# Tuning a minibinder against L-rhamnose mutarotase

The target is L-rhamnose mutarotase from Gammaproteobacteria, possibly a single domain of it.

Target sequence: MSQTQQYCLILTLRDDAELIRQYDEYHQAGNVWPEVIKNICESGILDMQIYRHGEILVLLITASELFSFENMALRDRNNPKVVEWEQLMNRFHAVDDMTTTHKKWNVAKNVFDLKQHLISKG

Starting binder sequence: SDEAVKALGEIGIKAINEINDMIIEAKANGESEEVVQALRRLKAETALVFLELLDILEEILKNQ

This is the structural model for those sequences.
Amino acid sequence: MSQTQQYCLILTLRDDAELIRQYDEYHQAGNVWPEVIKNICESGILDMQIYRHGEILVLLITASELFSFENMALRDRNNPKVVEWEQLMNRFHAVDDMTTTHKKWNVAKNVFDLKQHLISKG
Amino acid sequence: SDEAVKALGEIGIKAINEINDMIIEAKANGESEEVVQALRRLKAETALVFLELLDILEEILKNQ
Repeated sequence: MSQTQQYCLILTLRDDAELIRQYDEYHQAGNVWPEVIKNICESGILDMQIYRHGEILVLLITASELFSFENMALRDRNNPKVVEWEQLMNRFHAVDDMTTTHKKWNVAKNVFDLKQHLISKG
Repeated sequence: SDEAVKALGEIGIKAINEINDMIIEAKANGESEEVVQALRRLKAETALVFLELLDILEEILKNQ
């Protein structure tokens, strides 16, 4: 019934082993601030996972049709705890501190979807 | 002041929530996909406008 959208985004961490270790630690269960979790859910995100390989992060989002990156950016900016969390996270990211959250993460292009190749011939 | 920035942000979020309600209603009433897509576009552009307005307001307040 409800349509969902899937997004894949990429971000690079600073190439520093200790900072990378701390990044992993901050994202373990119980360490992410509850206000950040609540804001993610209220933005229309149904599922979120971050994978890391070396300094490369891959963010996978499953979101409701009511989600947009622009709407989330506005919500994030109006939430002081989210702003504080993002400022803390800037220590780990290989981007300028003045870069907004949605500009830090690069949206990956979907170049292959098996389901589109399995459409039955009518 | 921080109060003005917060108020503007709250207005933006309220506007987005109202557009979300319009999307939900349009789908429940069987409106065309074109209508639903127009409302989605309105939501995205509205959020961008408020983000720009917040940038402007904070710049003005910083120069006081």

Every structure and binding change described here is a computer prediction, not a measurement.

## The two binder helices

As long as N20H+K43F+L51K is included, the binder is predicted to fall far behind the baseline, the best design so far, which here is the starting sequence. In the baseline, N20 on helix 1 rests against the target's L66, and K43 on helix 2 hydrogen-bonds to that residue's backbone. L51, also on helix 2, lies against the target's A73 and L74. The candidate cannot be placed reliably, so its new contacts are unknown, and any of the swaps could be responsible.

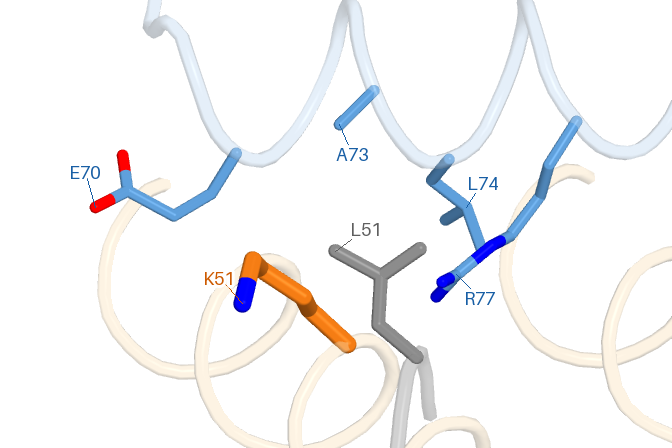
L51K near the target's E70, A73, L74 and R77, with the old side chain in gray, the new one in orange and target residues in blue. These views use one predicted model apiece and draw its polar contacts as dashes; the description keeps to bonds found in a majority of the models.

Expected effect on affinity, L51A+D55N: detrimental. Alanine is probably too short to cover the target's A73 and L74 as leucine does. Asparagine keeps the shape of D55 but lacks the charge behind its salt bridge with the target's R77. Both explanations are inferences, since the binding geometry is uncertain.

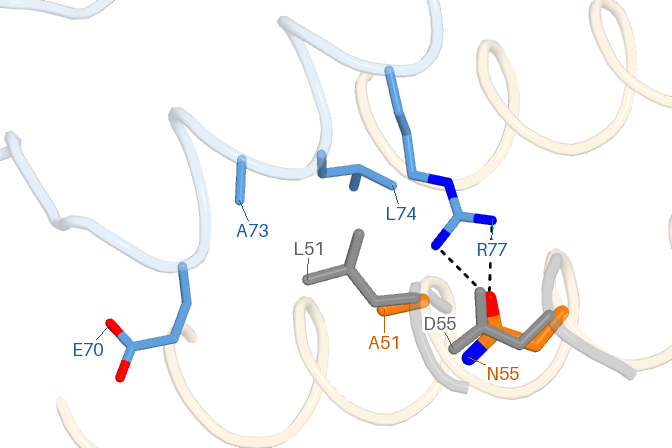
L51A+D55N beside the target's A73, L74 and R77.

The K27N+D55R pair is predicted to compromise affinity severely. The baseline pairs K27 on helix 1 with the target's E65, and D55 with the target's R77. Asparagine neutralizes the first of these binder positions, while arginine reverses the charge of the second. No dependable complex emerges, plausibly because charge matching suffers at both ends of the interface.

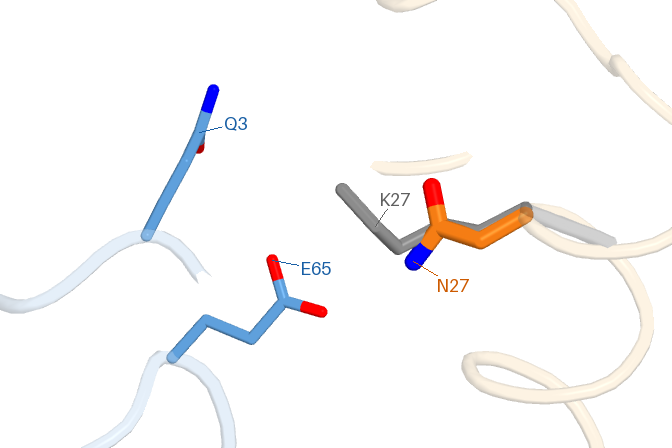
K27N, overlaid on the baseline pose, near the target's Q3 and E65.

Modelled binding with G9P+L54F worsens sharply. G9 only grazes the target's N78, but it lies within helix 1, where proline would interrupt backbone hydrogen bonding. L54 on helix 2 leans against the target's R77, and a rigid ring may fit there less well. With the placement unresolved, a distorted helix and a crowded contact are both possible.

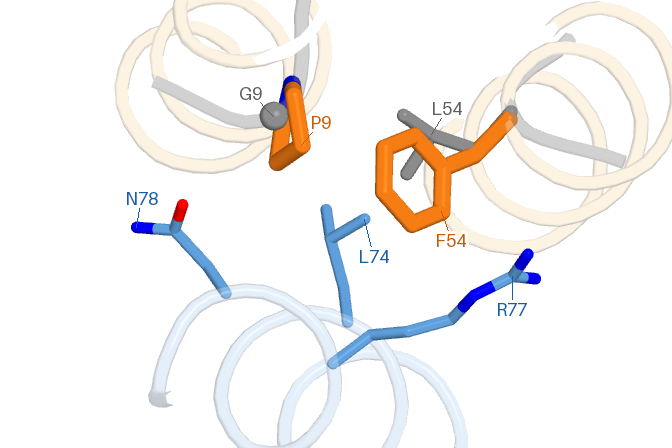
G9P+L54F with the target's L74, R77 and N78.

With N20A+L51F+L54K included, the binder is expected to underperform the baseline by a wide margin, and its position on the target is unclear. Alanine shortens the side chain that meets the target's L66, and phenylalanine adds bulk over the target's A73 and L74. Lysine brings a positive charge beside the target's R77, which may repel it.

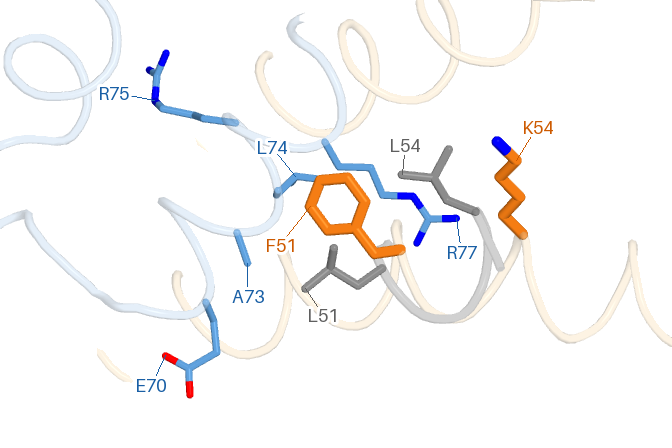
L51F+L54K, overlaid on the baseline pose, facing the target's A73, L74 and R77.

## The contacts at R77 and the L66 loop

Predicted effect on affinity, E10Q+D55G+E58D: strongly detrimental. E10 on helix 1 has only a glancing contact with the target's N78, whereas D55 and E58 on helix 2 both form salt bridges with the target's R77. Glycine removes one acid and tends to loosen helices, and aspartate shortens the other acid. A weaker hold on R77 is a reasonable guess, though no trustworthy structure confirms it.

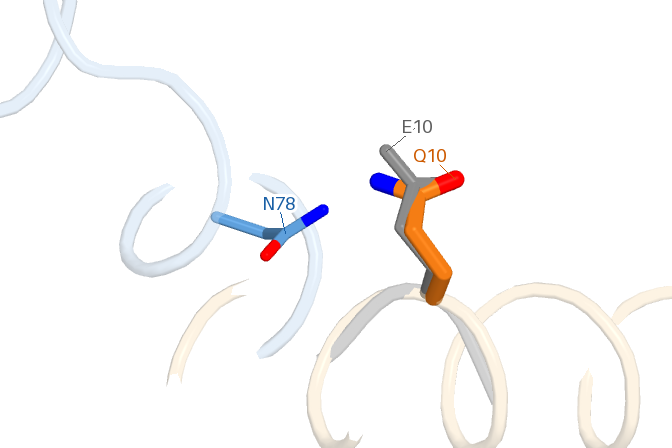
E10Q, overlaid on the baseline pose, next to the target's N78.

The K27A+L54Y combination cuts computed affinity steeply. Alanine can replace neither the charge nor the long side chain that K27 offers the target's E65. Tyrosine, like phenylalanine earlier, puts a ring where leucine meets the target's R77. The candidate has no well-defined binding position, and the two effects cannot be separated.

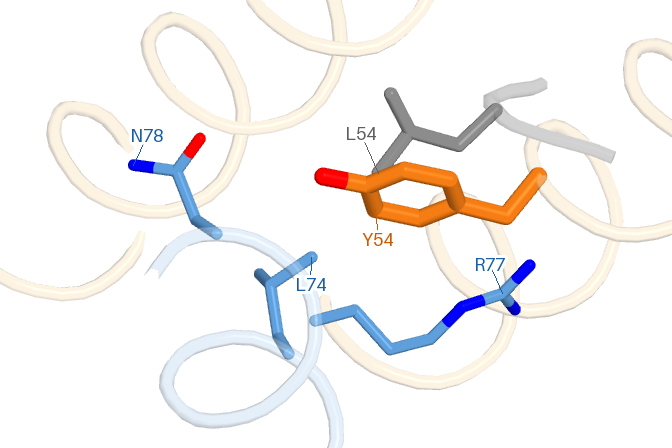
L54Y among the target's L74, R77 and N78.

Predicted binding with G9N+N20M+D55E deteriorates greatly, and the docking is uncertain. Asparagine adds a side chain near the target's N78, and methionine replaces the small amide beside the target's L66 with a longer, nonpolar group. D55E looks conservative, but an extra carbon can move an acid out of position for the target's R77. The other swaps prevent a clean test of that idea.

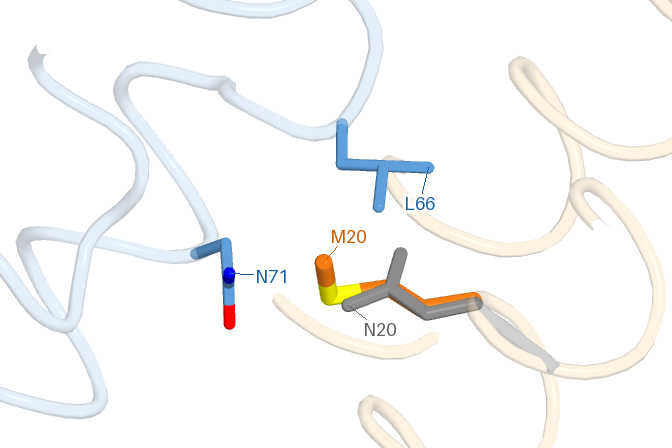
N20M, overlaid on the baseline pose, beside the target's L66 and N71.

As long as it carries K6R+D55V+E58Y, the binder is predicted to trail the baseline badly. K6 on helix 1 merely brushes the target's N78, and arginine preserves its charge. Valine and tyrosine, however, remove both acids that pair with the target's R77. That seems the likelier cause, although the new arrangement cannot be pinned down.

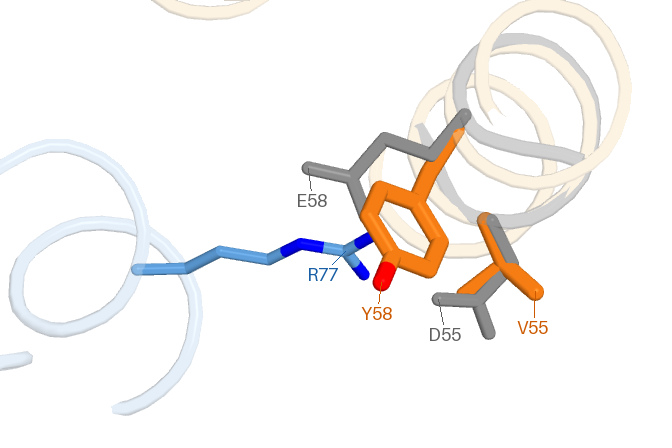
D55V+E58Y, overlaid on the baseline pose, around the target's R77.

Effect on affinity, A47V+L54V: essentially none expected. On helix 2, V47 keeps alanine's contact with the target's E70 and also reaches the target's N71. V54 still touches the target's R77, but the backbone hydrogen bond there disappears. Elsewhere, the binder's L51 gains contact with E70, while its I16 loses N71 and its I23 and I24 leave the target's L66. Gains on helix 2 may offset losses on helix 1. The baseline remains the starting sequence.

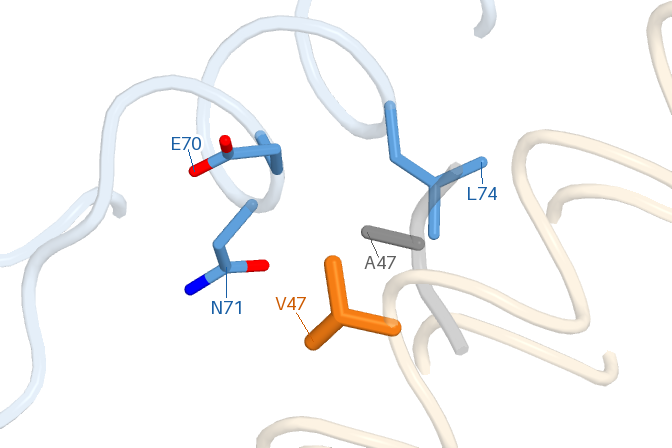
A47V against the target's E70, N71 and L74.

The K6S+N20F pair is predicted to reduce affinity drastically, leaving no credible bound structure. Serine shortens a residue that hardly engages the target's N78. Phenylalanine might seem a natural partner for the target's L66, but that leucine sits in a loop whose backbone also offers polar groups. A large ring may suit this spot less well than asparagine's compact amide.

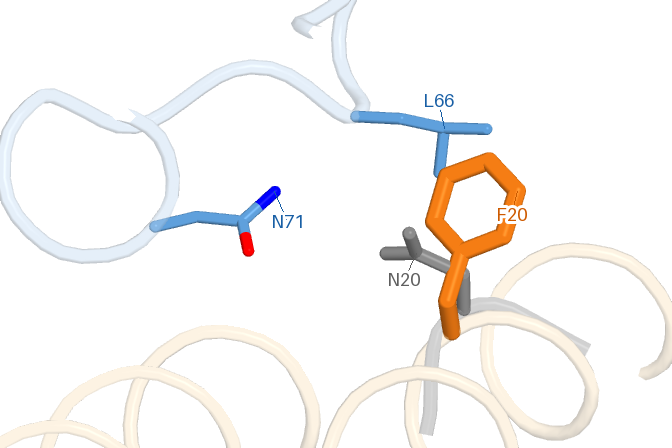
N20F, overlaid on the baseline pose, near the target's L66 and N71.

Computed binding with K6H+E58R worsens. Histidine alters the faint contact with the target's N78, and arginine turns a salt-bridge partner of the target's R77 into a like charge. Repulsion is a plausible explanation, though the geometry is too uncertain to show it.

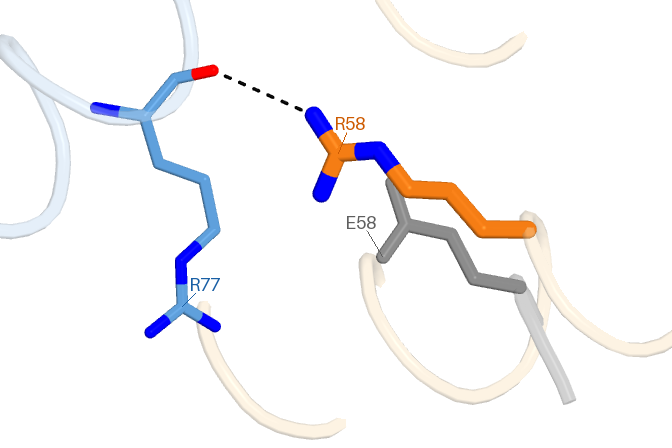
E58R facing the target's R77.

With F50Y+L51P in place, the binder is expected to do far worse than the baseline. F50 and L51 on helix 2 both cover the target's L74. Tyrosine adds a hydroxyl near that nonpolar side chain, and proline may kink the helix in the middle of its binding face. The model finds no convincing fit.

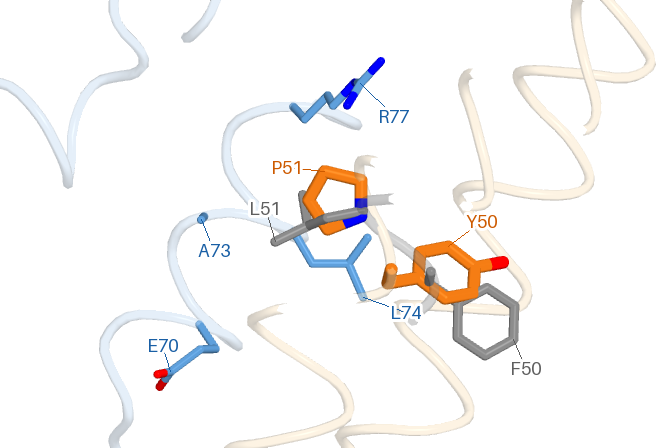
F50Y+L51P, overlaid on the baseline pose, by the target's A73, L74 and R77.

Modelled effect on affinity, N20D+E58Y: heavily detrimental. Aspartate matches asparagine's size beside the target's L66, but carries a charge and cannot donate a side-chain hydrogen bond. Tyrosine again removes a salt-bridge partner of the target's R77. The bound arrangement is unresolved, so either swap could account for the loss.

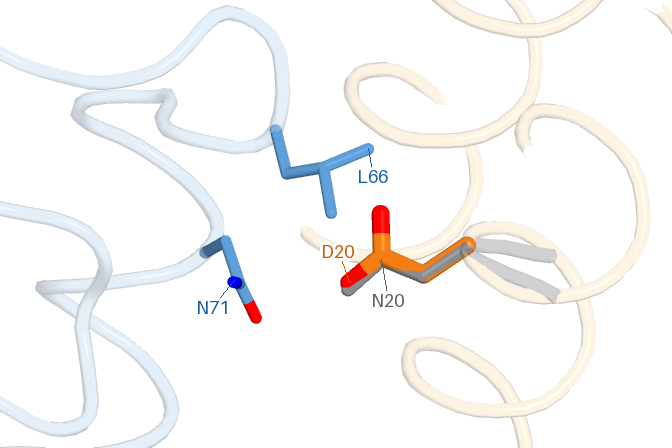
N20D, overlaid on the baseline pose, beside the target's L66 and N71.

## The polar contacts from N78 to E65

The E10D+N17D+A44S combination boosts predicted affinity. On helix 1, the shorter acid D10 turns a glancing contact with the target's N78 into a hydrogen bond. N17 only skims the target's R75, whereas D17 supplies the negative charge for a salt bridge with it. On helix 2, S44 remains as marginal to the target's E70 as alanine is. The new polar bonds probably explain the gain, although no swap is tested alone. This candidate becomes the baseline.

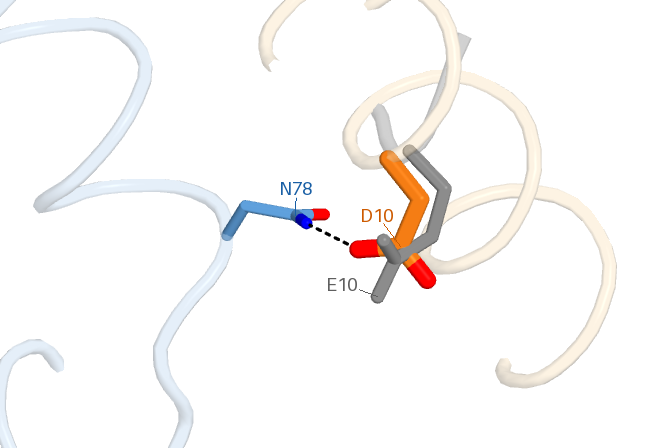
E10D next to the target's N78.

Predicted binding with A4E+K43S improves greatly. Position 4 on helix 1 has no lasting target contact before or after the swap. Position 43 changes partners: lysine bonds to the backbone of the target's L66, while the much shorter serine hydrogen-bonds to the target's N71. The binder's R40 trades its salt bridge with the target's E65 for close contact and a bond to that residue's backbone. The binder's E33 also comes near E65, an unfavorable meeting of like charges.

Serine may let helix 2 settle more comfortably against the target, but an indirect contribution from A4E cannot be excluded. Both swaps join the baseline.

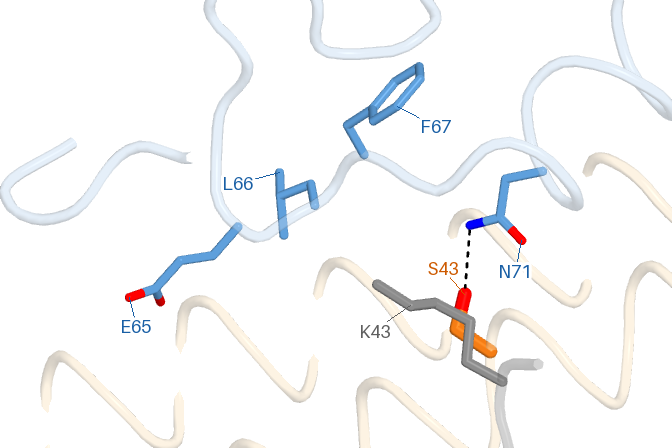
K43S among the target's E65, L66, F67 and N71.

As long as K27R+L51Q is included, the binder is predicted to outbind the updated baseline. R27 keeps the salt bridge with the target's E65, lies along its side chain and adds a hydrogen bond to the target's Q3. Q51 preserves leucine's contact with the target's L74 and its backbone bond to the target's R77, while adding hydrogen bonds to R77 and the backbone of the target's A73. The binder's I23 now touches E65 too, and its E33 no longer sits close to that acid.

Both new side chains appear to retain the old residue's main role while finding extra polar partners. The pair is carried forward.

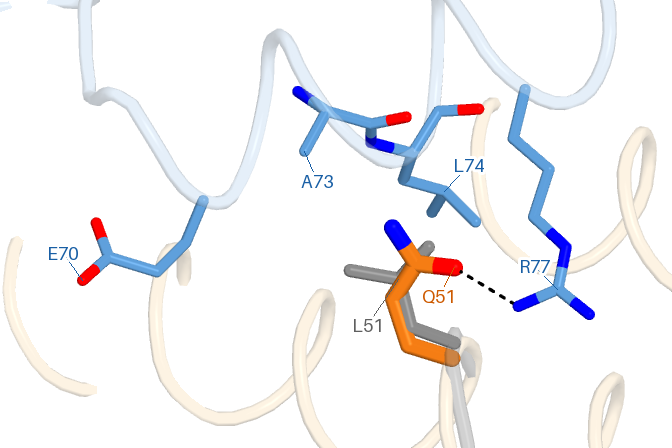
L51Q with the target's A73, L74 and R77.

Expected effect on affinity, N20M+I23F+A47K: strongly detrimental. In the current baseline, N20 both touches the target's L66 and hydrogen-bonds to its backbone, which methionine's side chain is poorly equipped to do. I23 lies against the target's E65 and L66, and A47 nestles among the target's E70, N71 and L74. Lysine could in principle pair with E70, but all the replacements are larger and may crowd the interface. No reliable placement emerges, and the baseline stands.

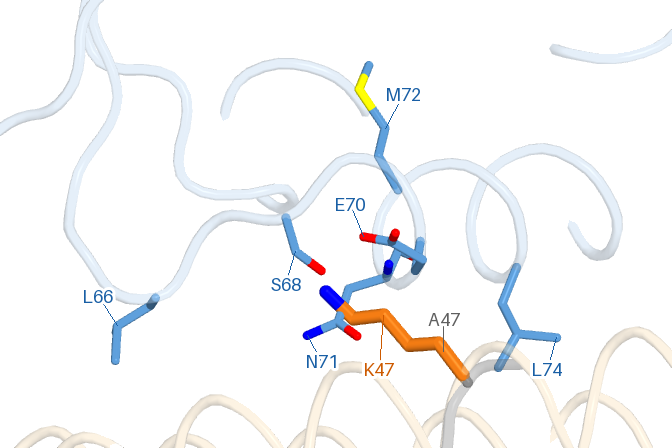
A47K, overlaid on the baseline pose, among the target's L66, E70, N71 and L74.

## The whole interface

The best design overall carries A4E+E10D+N17D+K27R+K43S+A44S+L51Q. Its interface is modelled with confidence, and it is predicted to bind far better than the starting sequence.

Final binder sequence: SDEEVKALGDIGIKAIDEINDMIIEARANGESEEVVQALRRLSSETALVFQELLDILEEILKNQ

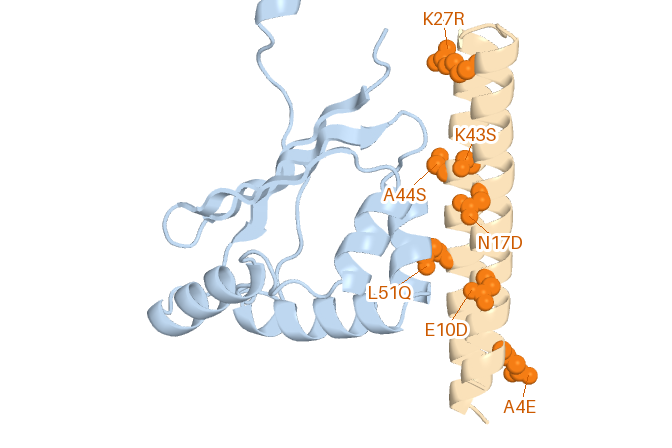
The final complex, with the target in pale blue, the binder in pale orange and the side chains that differ from the start as orange spheres.

The predictions favor a binder that covers the target's L66 and L74 and matches the polar groups around them. The binder's I23 and I24 cover L66, its I13 and F50 cover L74, and its I16 and L48 meet the target's N71 and E70, respectively. Charge matching comes from the binder's D17 opposite the target's R75, D55 and E58 opposite R77, and R27 opposite E65. The binder's D10, N20, S43 and Q51 provide hydrogen bonds to the target's N78, the L66 backbone, N71 and the A73 backbone, in that order.

Size seems to matter alongside chemistry. The favored binder residues are small at 43 and 47, aliphatic at 54, and long enough at 51 to touch the target's L74 while bonding nearby. Every candidate that replaces N20, D55 or E58 is predicted to bind worse, so these are best retained. The predictions also argue against proline within the helices, new rings at 43, 51 or 54, and added positive charge facing the target's R77. Because every candidate combines swaps, these preferences are inferences about individual positions.